Designing a minibinder against a bacterial 1,4-alpha-glucan branching enzyme

How does a small helical protein grip a surface where charged, aromatic and aliphatic side chains lie side by side? Burying an oily group is generally favorable, but burying a polar one strips away water that a partner must replace. This site on a bacterial 1,4-alpha-glucan branching enzyme poses that problem across a patch made mostly of loops and strands.

The target sequence is: MSQQNRPVRGDHPYEQEITSTDEHEERAGRSLITTDHDVIRRWAEERQARPSTVPGTEHDGRAGVLRFDFPGYGGGDLEEISWDDWFRTFDERGLNFIYQEHRKDGKPSNFFRLENPDREDA

The starting binder, 69 residues long, is: SEEVIERLIRVLREALRRVGNPGSLEEIRKEFRRSGVPPDWVEQLRNADPEQAREFLASQLAQVRELSR

This is the structural model for those sequences.
């Protein structure tokens, strides 16, 4: 398994870095950042989300824009891909996973975004 | 396809331009629903505060633009 891409580069003063499934948010509503595959997978699976890509953005047999398909969000307009493909693409693009475990009111959050820390207009 | 990518870029740029205005998130979500974007983008904005929304839109635009290069 490849473990070669570990972005997080630069200053992320608003994000708490999570590096393993043993680490927890400091408080509800905290913005979190990780590149650890087990952390990402657990977060998605706890939400019954499926690793996915946006149809029509694929190229050269590779996944396109990476997303998660959450239950109830709009009925399958995303294409499901394997976790292996999702993580390979994530690593190859040098991405950070920025996410939230709980909203400030304590309820689970489905909010996430993918960031390339080497991009000026991200 | 190139047409899909260009449509997504156009929609995201317009949303990002508007997101700083009061009340804009609801109008952006309405525009997304009729623009053929992934439905999960609409739901991400529904749960986001204004700063989260700006960050999501900027990150998403960067990802889509990278695929067009």
């Amino acid at each position: 398994m490849s473990q070669q891409n570990r972005p997080v580069r630069g200053d992320h003063p608003y994000e708490q870095e999570i590096t393993s499934t043993d680490e927890h948010e400091e408080r509800a509503g905290r913005s979190l950042i990780t590149t650890d595959h087990d952390v990402i997978r657990r977060w998605a699976e706890e939400r019954q989300a499926r690793p996915s890509t946006v149809p029509g953005t694929e190229h050269d047999g590779r996944a396109g824009v990476l997303r998660f398909d959450f239950p109830g969000y709009g009925g399958g307009d995303l294409e499901e891909i394997s976790w292996d493909d999702w993580f390979r693409t994530f690593d190859e693009r040098g991405l950070n996973f920025i996410y939230q475990e709980h909203r400030k009111d304590g309820k689970p959050s489905n909010f996430f975004r993918l960031e390339n820390p080497d991009r000026e207009d991200a | 396809s190139e047409e899909v990518i260009e449509r997504l870029i156009r929609v995201l740029r317009e949303a990002l331009r508007r997101v700083g205005n009061p009340g804009s998130l609801e109008e952006i979500r309405k525009e997304f629903r009729r623009s053929g974007v992934p439905p999960d983008w609409v739901e991400q904005l529904r749960n986001a505060d204004p700063e989260q929304a700006r960050e999501f839109l900027a990150s998403q635009l960067a990802q889509v633009r990278e695929l067009s290069r």

Every structure and outcome here is a computed prediction, with no affinity measurement behind it. Each round makes one or more changes to the current lead, the best binder so far, and is judged against it.

Problem. What follows from changing Q to K at position 44, in the binder's third helix, and A to E at position 48, in the loop after it?

Solution. Predicted binding is greatly reduced. Binder Q44 hydrogen bonds to the backbone of target N110 and F112, while A48 only grazes target F111. The variant cannot be placed reliably on the target. Losing the glutamine's bonds is a plausible cause, but either change could be responsible.

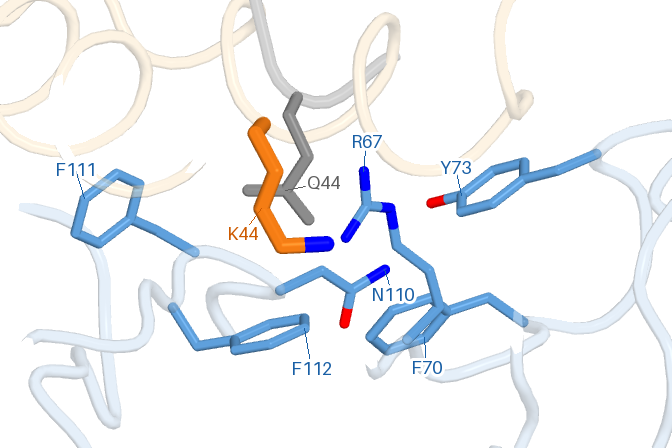
Q to K at position 44 near target N110, F111 and F112, with the old side chain gray, the new one orange and target residues blue. The close-ups each come from a single predicted structure, whose polar contacts are dashed; some don't hold up in repeat predictions, and the text doesn't count them.

Problem. How does the starting binder fare with D to L at position 40, in helix 3, and A to I at loop position 48?

Solution. The variant scores below it. Binder D40 forms a salt bridge with target R67, whereas L40 rests against target D69, G74 and L78. Binder I48 now leans on target F111. The added nonpolar contact probably fails to repay the lost charge pair.

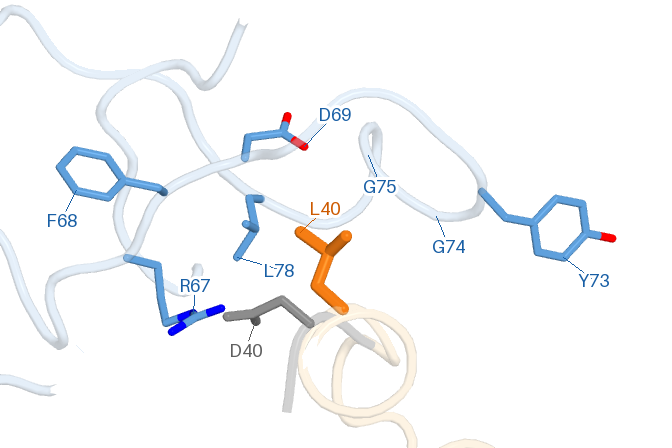
D to L at position 40, with target R67, D69, G74 and L78.

Problem. What comes of two aromatic rings, I to F at position 5 in helix 1 and N to Y at loop position 47?

Solution. Predicted binding is improved, and both changes enter the current lead. Binder F5 lies against target T57, as the isoleucine does. Binder N47 only skims target Y73 and R103, but Y47 settles against R103. Binder Q44 and L67 also gain contact with target F112 and R93, respectively. An aromatic face suits arginine, though neither change can take the credit alone.

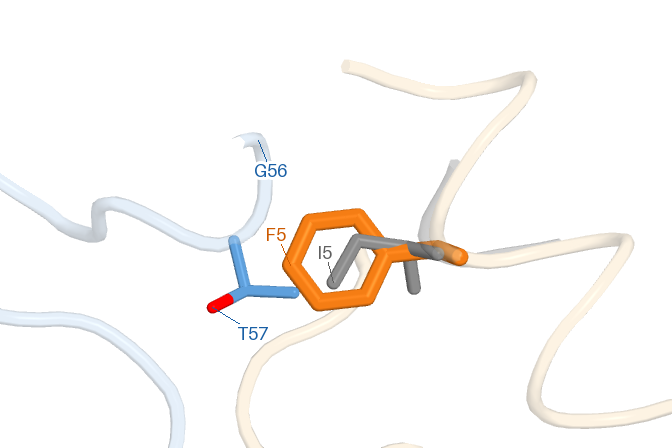
I to F at position 5, beside target G56 and T57.

Problem. Does A to G at position 48, which removes one methyl group from the loop, make a difference?

Solution. Predicted binding is reduced. Binder A48 brushes target F111, and G48 has no lasting contact. Other interactions fade, including a hydrogen bond from binder Q52 to target Q100, so glycine may loosen the loop leading into helix 4.

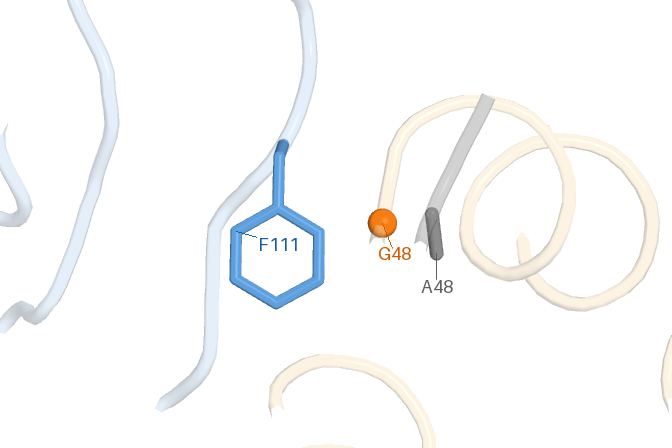
A to G at position 48, near target F111.

Problem. In helix 4, what is the effect of S to A at position 59 with L to F at position 67?

Solution. The pair scores far below the current lead. Binder S59 hydrogen bonds to target R113, which A59 hardly reaches. Binder F67 keeps the leucine's contacts with target G64, V65 and R93, but loses both contact and a backbone hydrogen bond with target H59. Either site could account for the drop.

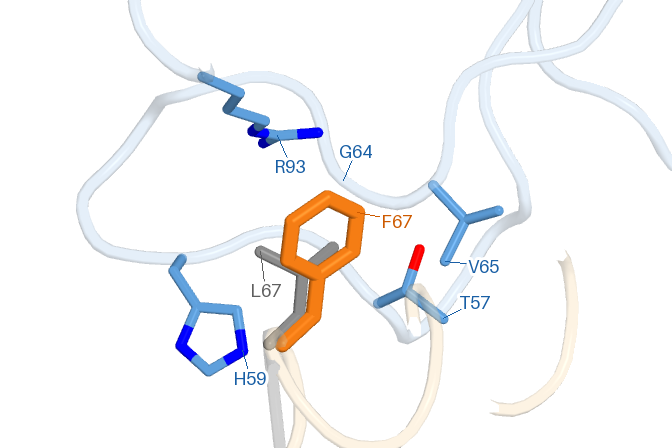
L to F at position 67, among target H59, G64, V65 and R93.

Problem. What happens when E to R at position 43 reverses a charge on helix 3?

Solution. Predicted binding is sharply reduced. Both side chains lie against target Y73, and although binder L67 loses touch with target H59, the contacts offer no clear explanation. Added positive charge may be unwelcome at this arginine-rich site.

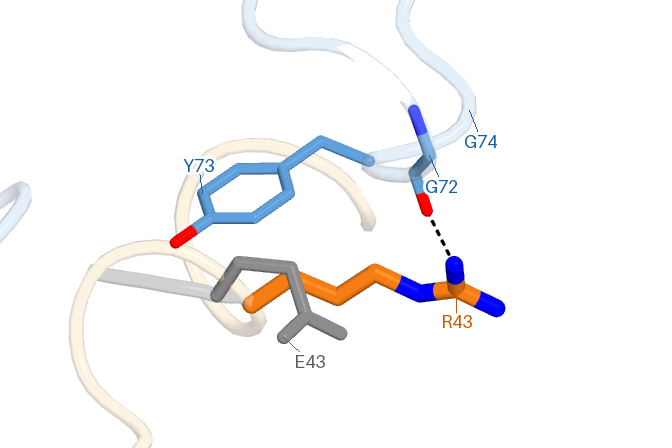
E to R at position 43, beside target Y73.

Problem. How do two tryptophans fare, F to W at position 5 in helix 1 and E to W at position 55 in helix 4?

Solution. This design scores far below the current lead. Binder W5 keeps target T57 and adds V65. Binder W55 still touches target R113 but cannot form the salt bridge that E55 makes there. That loss is a likely cost, though the two changes are not separated.

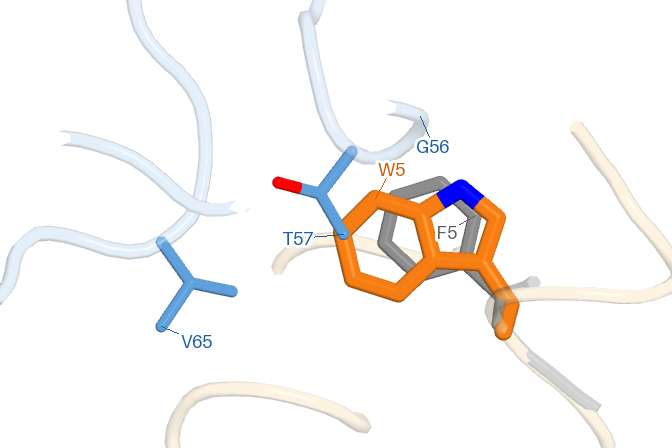
F to W at position 5, with target G56, T57 and V65.

Problem. What about L to I at position 8 in helix 1, together with E to D at position 55 in helix 4?

Solution. Predicted binding is reduced. Either residue at binder position 8 makes only glancing contact with target V54 and T57. Binder D55 stays against target R113 but loses the salt bridge, which suggests that the acid needs glutamate's extra methylene to reach.

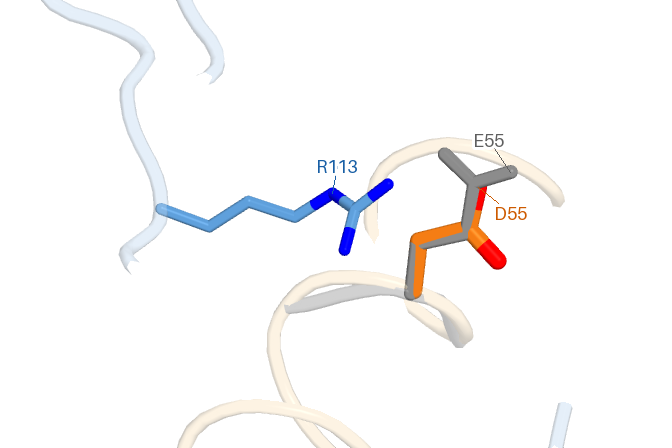
E to D at position 55, beside target R113.

Problem. Where does Q to I at position 52, early in helix 4, leave the design?

Solution. It scores far below the current lead. Both residues rest on target F111, but only the glutamine hydrogen bonds to target Q100. Binder L67 also loses its hold on target H59. Nonpolar contact alone seems insufficient at position 52.

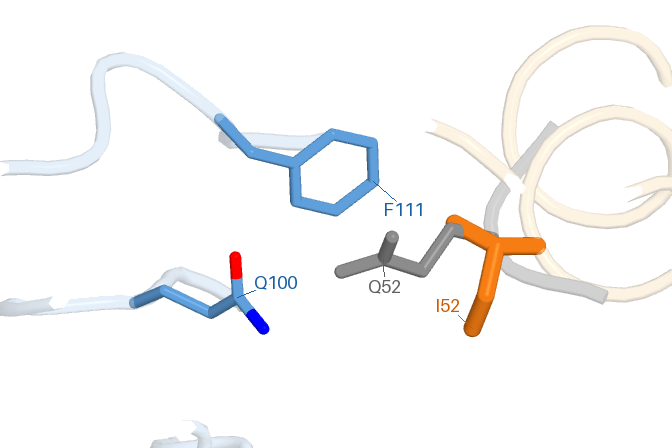
Q to I at position 52, with target Q100 and F111.

Problem. What does S to A at position 59 do to helix 4's performance on its own?

Solution. Predicted binding is greatly reduced. Without the hydroxyl, the binder loses a hydrogen bond and close contact with target R113, and A59 merely grazes target R113 and L114. No other contact shifts, so this change could by itself explain the earlier result with binder F67.

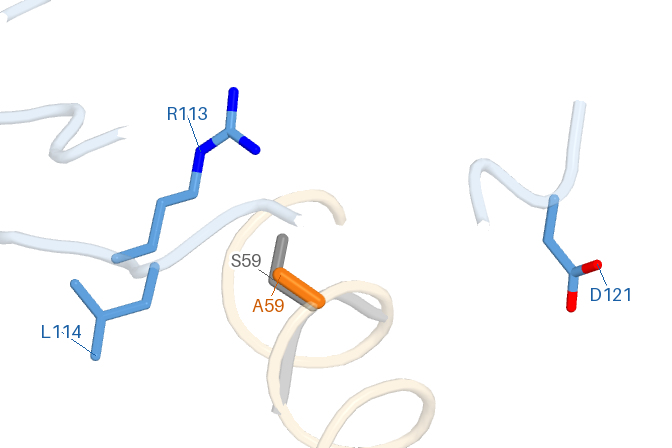
S to A at position 59, near target R113 and L114.

Problem. How does an amide compare with an acid in helix 3, through D to Q at position 40?

Solution. The amide scores below the current lead. Binder D40 touches target R67, Y73 and L78, pairing its charge with R67. Q40 instead hydrogen bonds to target D69 and touches F70 and L78. As with leucine, new contacts apparently do not replace the salt bridge.

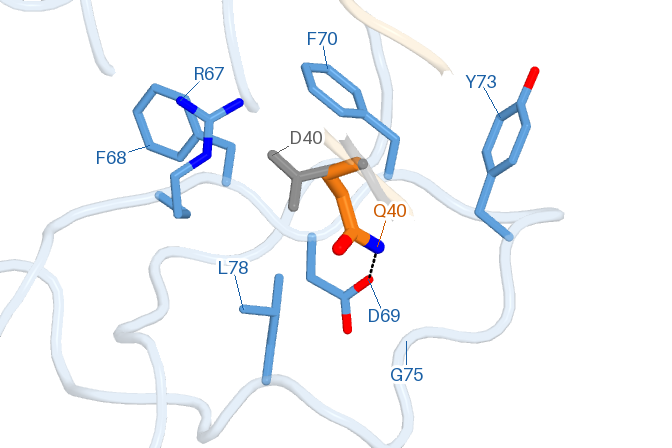
D to Q at position 40, with target R67, D69, F70 and L78.

Problem. How does a longer acid compare at the same place, through D to E at position 40?

Solution. It scores above the current lead and is carried forward. Binder E40 keeps the salt bridge to target R67 and the contacts with Y73 and L78, and also reaches target F70. The extra methylene seems to add packing while preserving the charge pair, although binder Q44 sits less snugly against target F112.

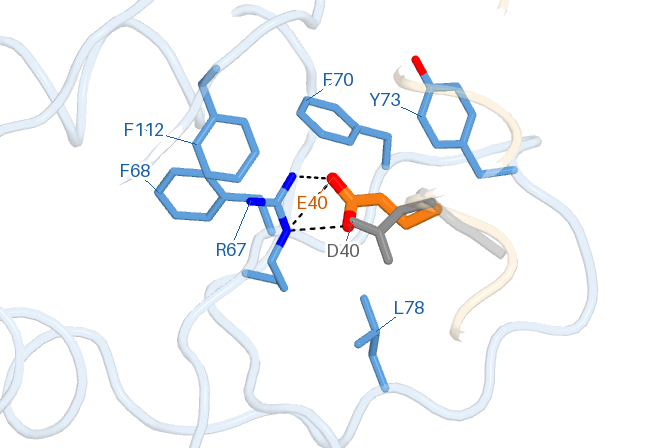
D to E at position 40, with target R67, F70, Y73 and L78.

Problem. What results from removing a charge in helix 3 with E to N at position 43?

Solution. Predicted binding is essentially unchanged, and the current lead keeps E43. Binder N43 stays against target Y73 and adds a hydrogen bond to its backbone, while binder E40 loses target F70. The acid thus appears dispensable, so arginine's earlier penalty more likely reflects its own charge or bulk.

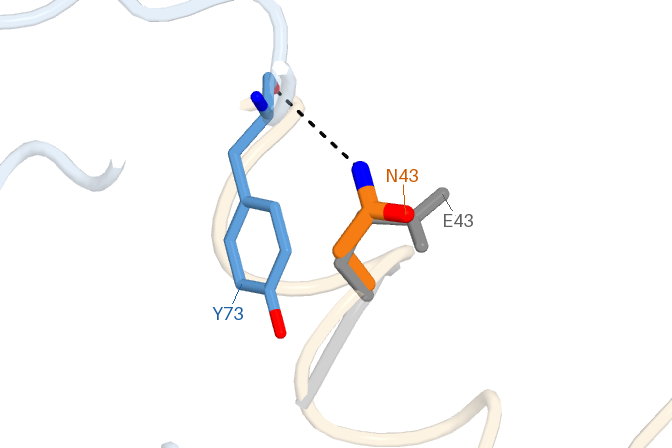
E to N at position 43, beside target Y73.

Problem. What do V to K at position 4 in helix 1 and Y to R at loop position 47 do together?

Solution. They score about level with the current lead and are not kept. Binder K4 retains the valine's contact with target G56 and hydrogen bonds to the backbone of target P55. Binder R47 trades the tyrosine's packing against target R103 for a backbone hydrogen bond to it, and touches and hydrogen bonds to target Y73. Losses may offset these gains: binder E40 leaves target F70, and binder Q44 drops its bond to target F112.

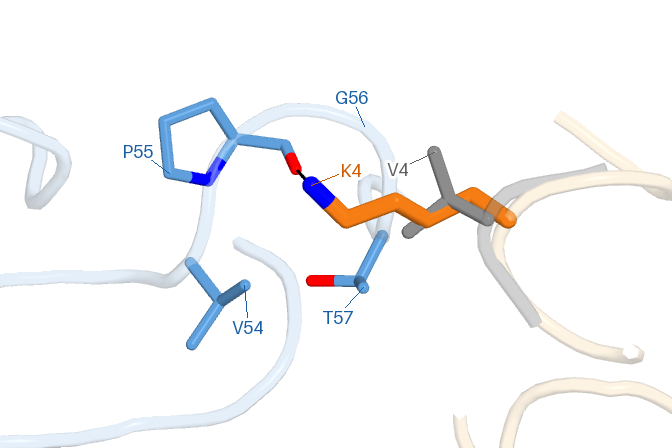
V to K at position 4, near target P55 and G56.

Problem. In helix 4, how do L to F at position 61 and L to M at position 67 turn out?

Solution. Predicted binding is strongly reduced. Neither residue at binder position 61 holds a target contact, so any effect there is probably on the binder's fold. Binder M67 keeps target G64, V65 and R93 but loses H59, and binder Q63 loses its bond to the backbone of target L114. The blame cannot be apportioned.

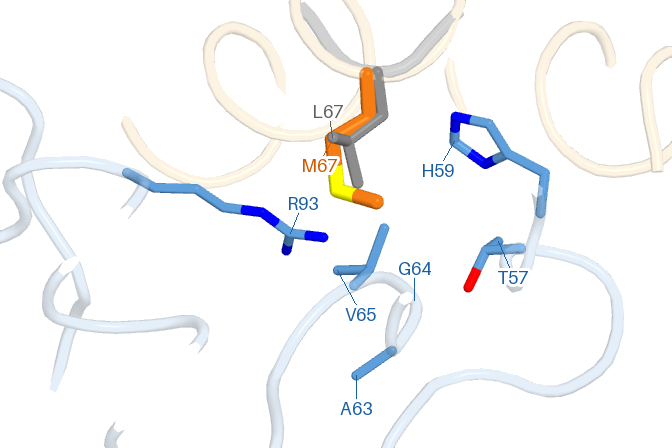
L to M at position 67, among target H59, G64, V65 and R93.

Problem. What follows from E to V at position 40 in helix 3 and Q to F at position 52 in helix 4?

Solution. The variant scores far below the current lead, and no dependable bound arrangement emerges. The new side chains can supply neither the salt bridge to target R67 nor the hydrogen bond to target Q100, which plausibly removes two anchors at once.

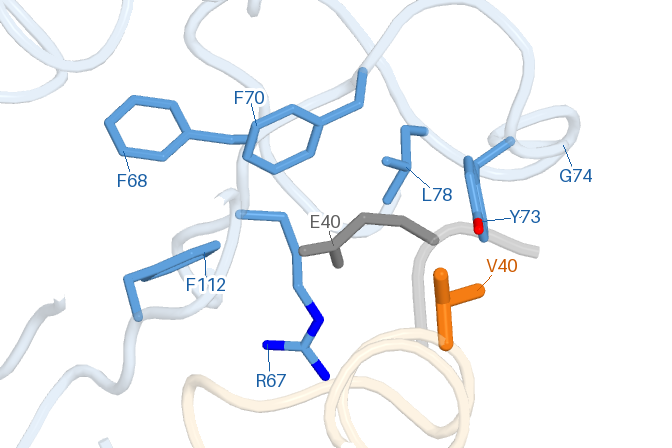
E to V at position 40, with target R67, F70, Y73 and L78.

Problem. And if Q to F at position 52 comes with L to M at position 67, at the other end of helix 4?

Solution. Again predicted binding is greatly reduced. Binder F52 touches target F111 and F112 but gives up the bond to Q100, while binder F56 loses target F111, perhaps crowded out. Binder M67 keeps target H59 this time but loses V65. Both changes may contribute.

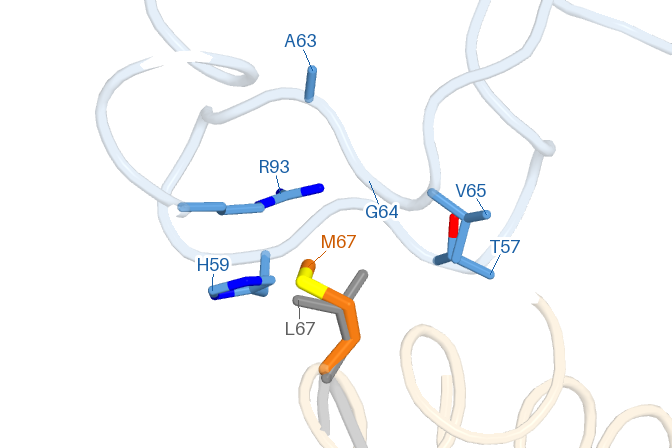
L to M at position 67, with target H59, G64, V65 and R93.

Problem. What is the effect of A to D at position 62 and Q to M at position 63, neighbors in helix 4?

Solution. They score far below the current lead, and the binder sits differently on the target. Binder A62 has no regular partner, while Q63 touches target L114 and hydrogen bonds to its backbone. In the new arrangement, binder D62 bonds to target Q100 and the K104 backbone, and binder M63 meets target S31, Q100 and F111. These contacts appear to be a poor trade for the original fit.

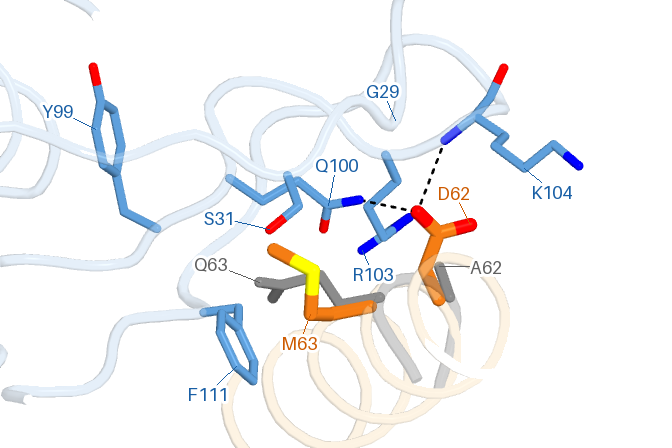
Q to M at position 63 and A to D at position 62, with the old binder overlaid on the new pose near target S31, Q100, K104 and F111.

Problem. Does shortening that helix 4 amide, Q to N at position 63, matter?

Solution. Predicted binding is much reduced. Binder N63 still hydrogen bonds to the backbone of target L114 but no longer nestles against that residue, and binder Q52 loses its bond to target Q100. The shorter side chain may keep its bond only by shifting the helix.

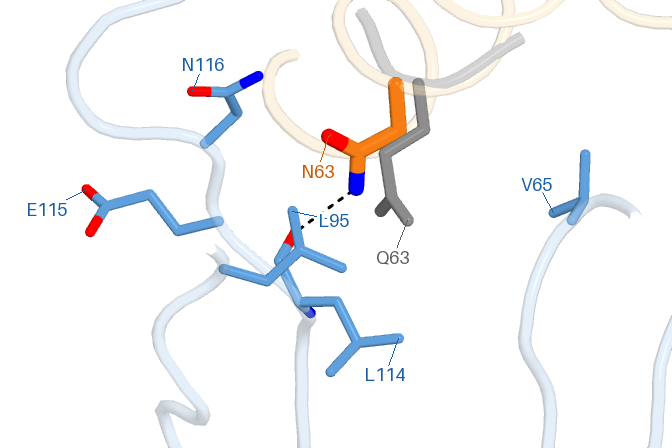
Q to N at position 63, near target V65, L95 and L114.

The best design overall carries I to F at position 5, D to E at position 40 and N to Y at position 47. It scores far above the starting binder, and its interface is predicted with confidence.

Its sequence is: SEEVFERLIRVLREALRRVGNPGSLEEIRKEFRRSGVPPEWVEQLRYADPEQAREFLASQLAQVRELSR

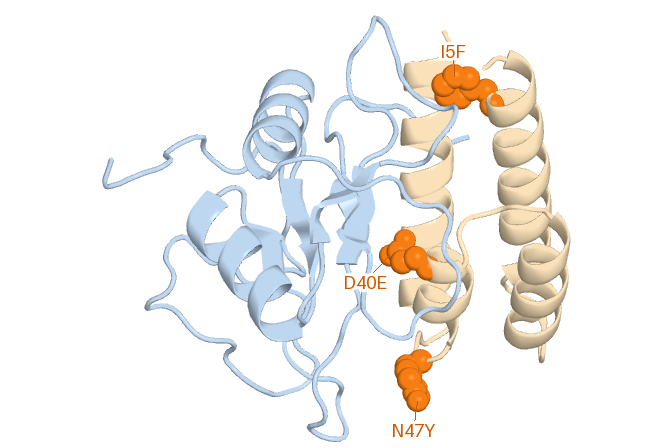
The whole final complex, with the target pale blue, the binder pale orange and side chains that differ from the start as orange spheres.

What, then, does this target want? The predictions favor acids that reach its arginines. Glutamate at binder position 40 pairs with target R67 while lying against F70, Y73 and L78, and glutamate at binder position 55 pairs with target R113. They also favor precisely sized polar groups along helix 4: binder Q52 for target Q100, binder S59 for target R113, and binder Q63 for target L114. Binder Q44 bonds to the target backbone, and binder F56 and Q60 meet target R67, though none of these three is tested alone.

Elsewhere, the predictions favor binder F5 and Y47 as a pair, against target T57 and R103, and leucine at binder position 67, whose replacements are seen only alongside other changes. Binder position 43 accepts asparagine, and positions 4 and 47 jointly tolerate basic residues. The predictions disfavor arginine at binder position 43, glycine at 48, a neutral residue at 40, a shortened amide at 63, and trading a salt bridge or hydrogen bond for nonpolar bulk.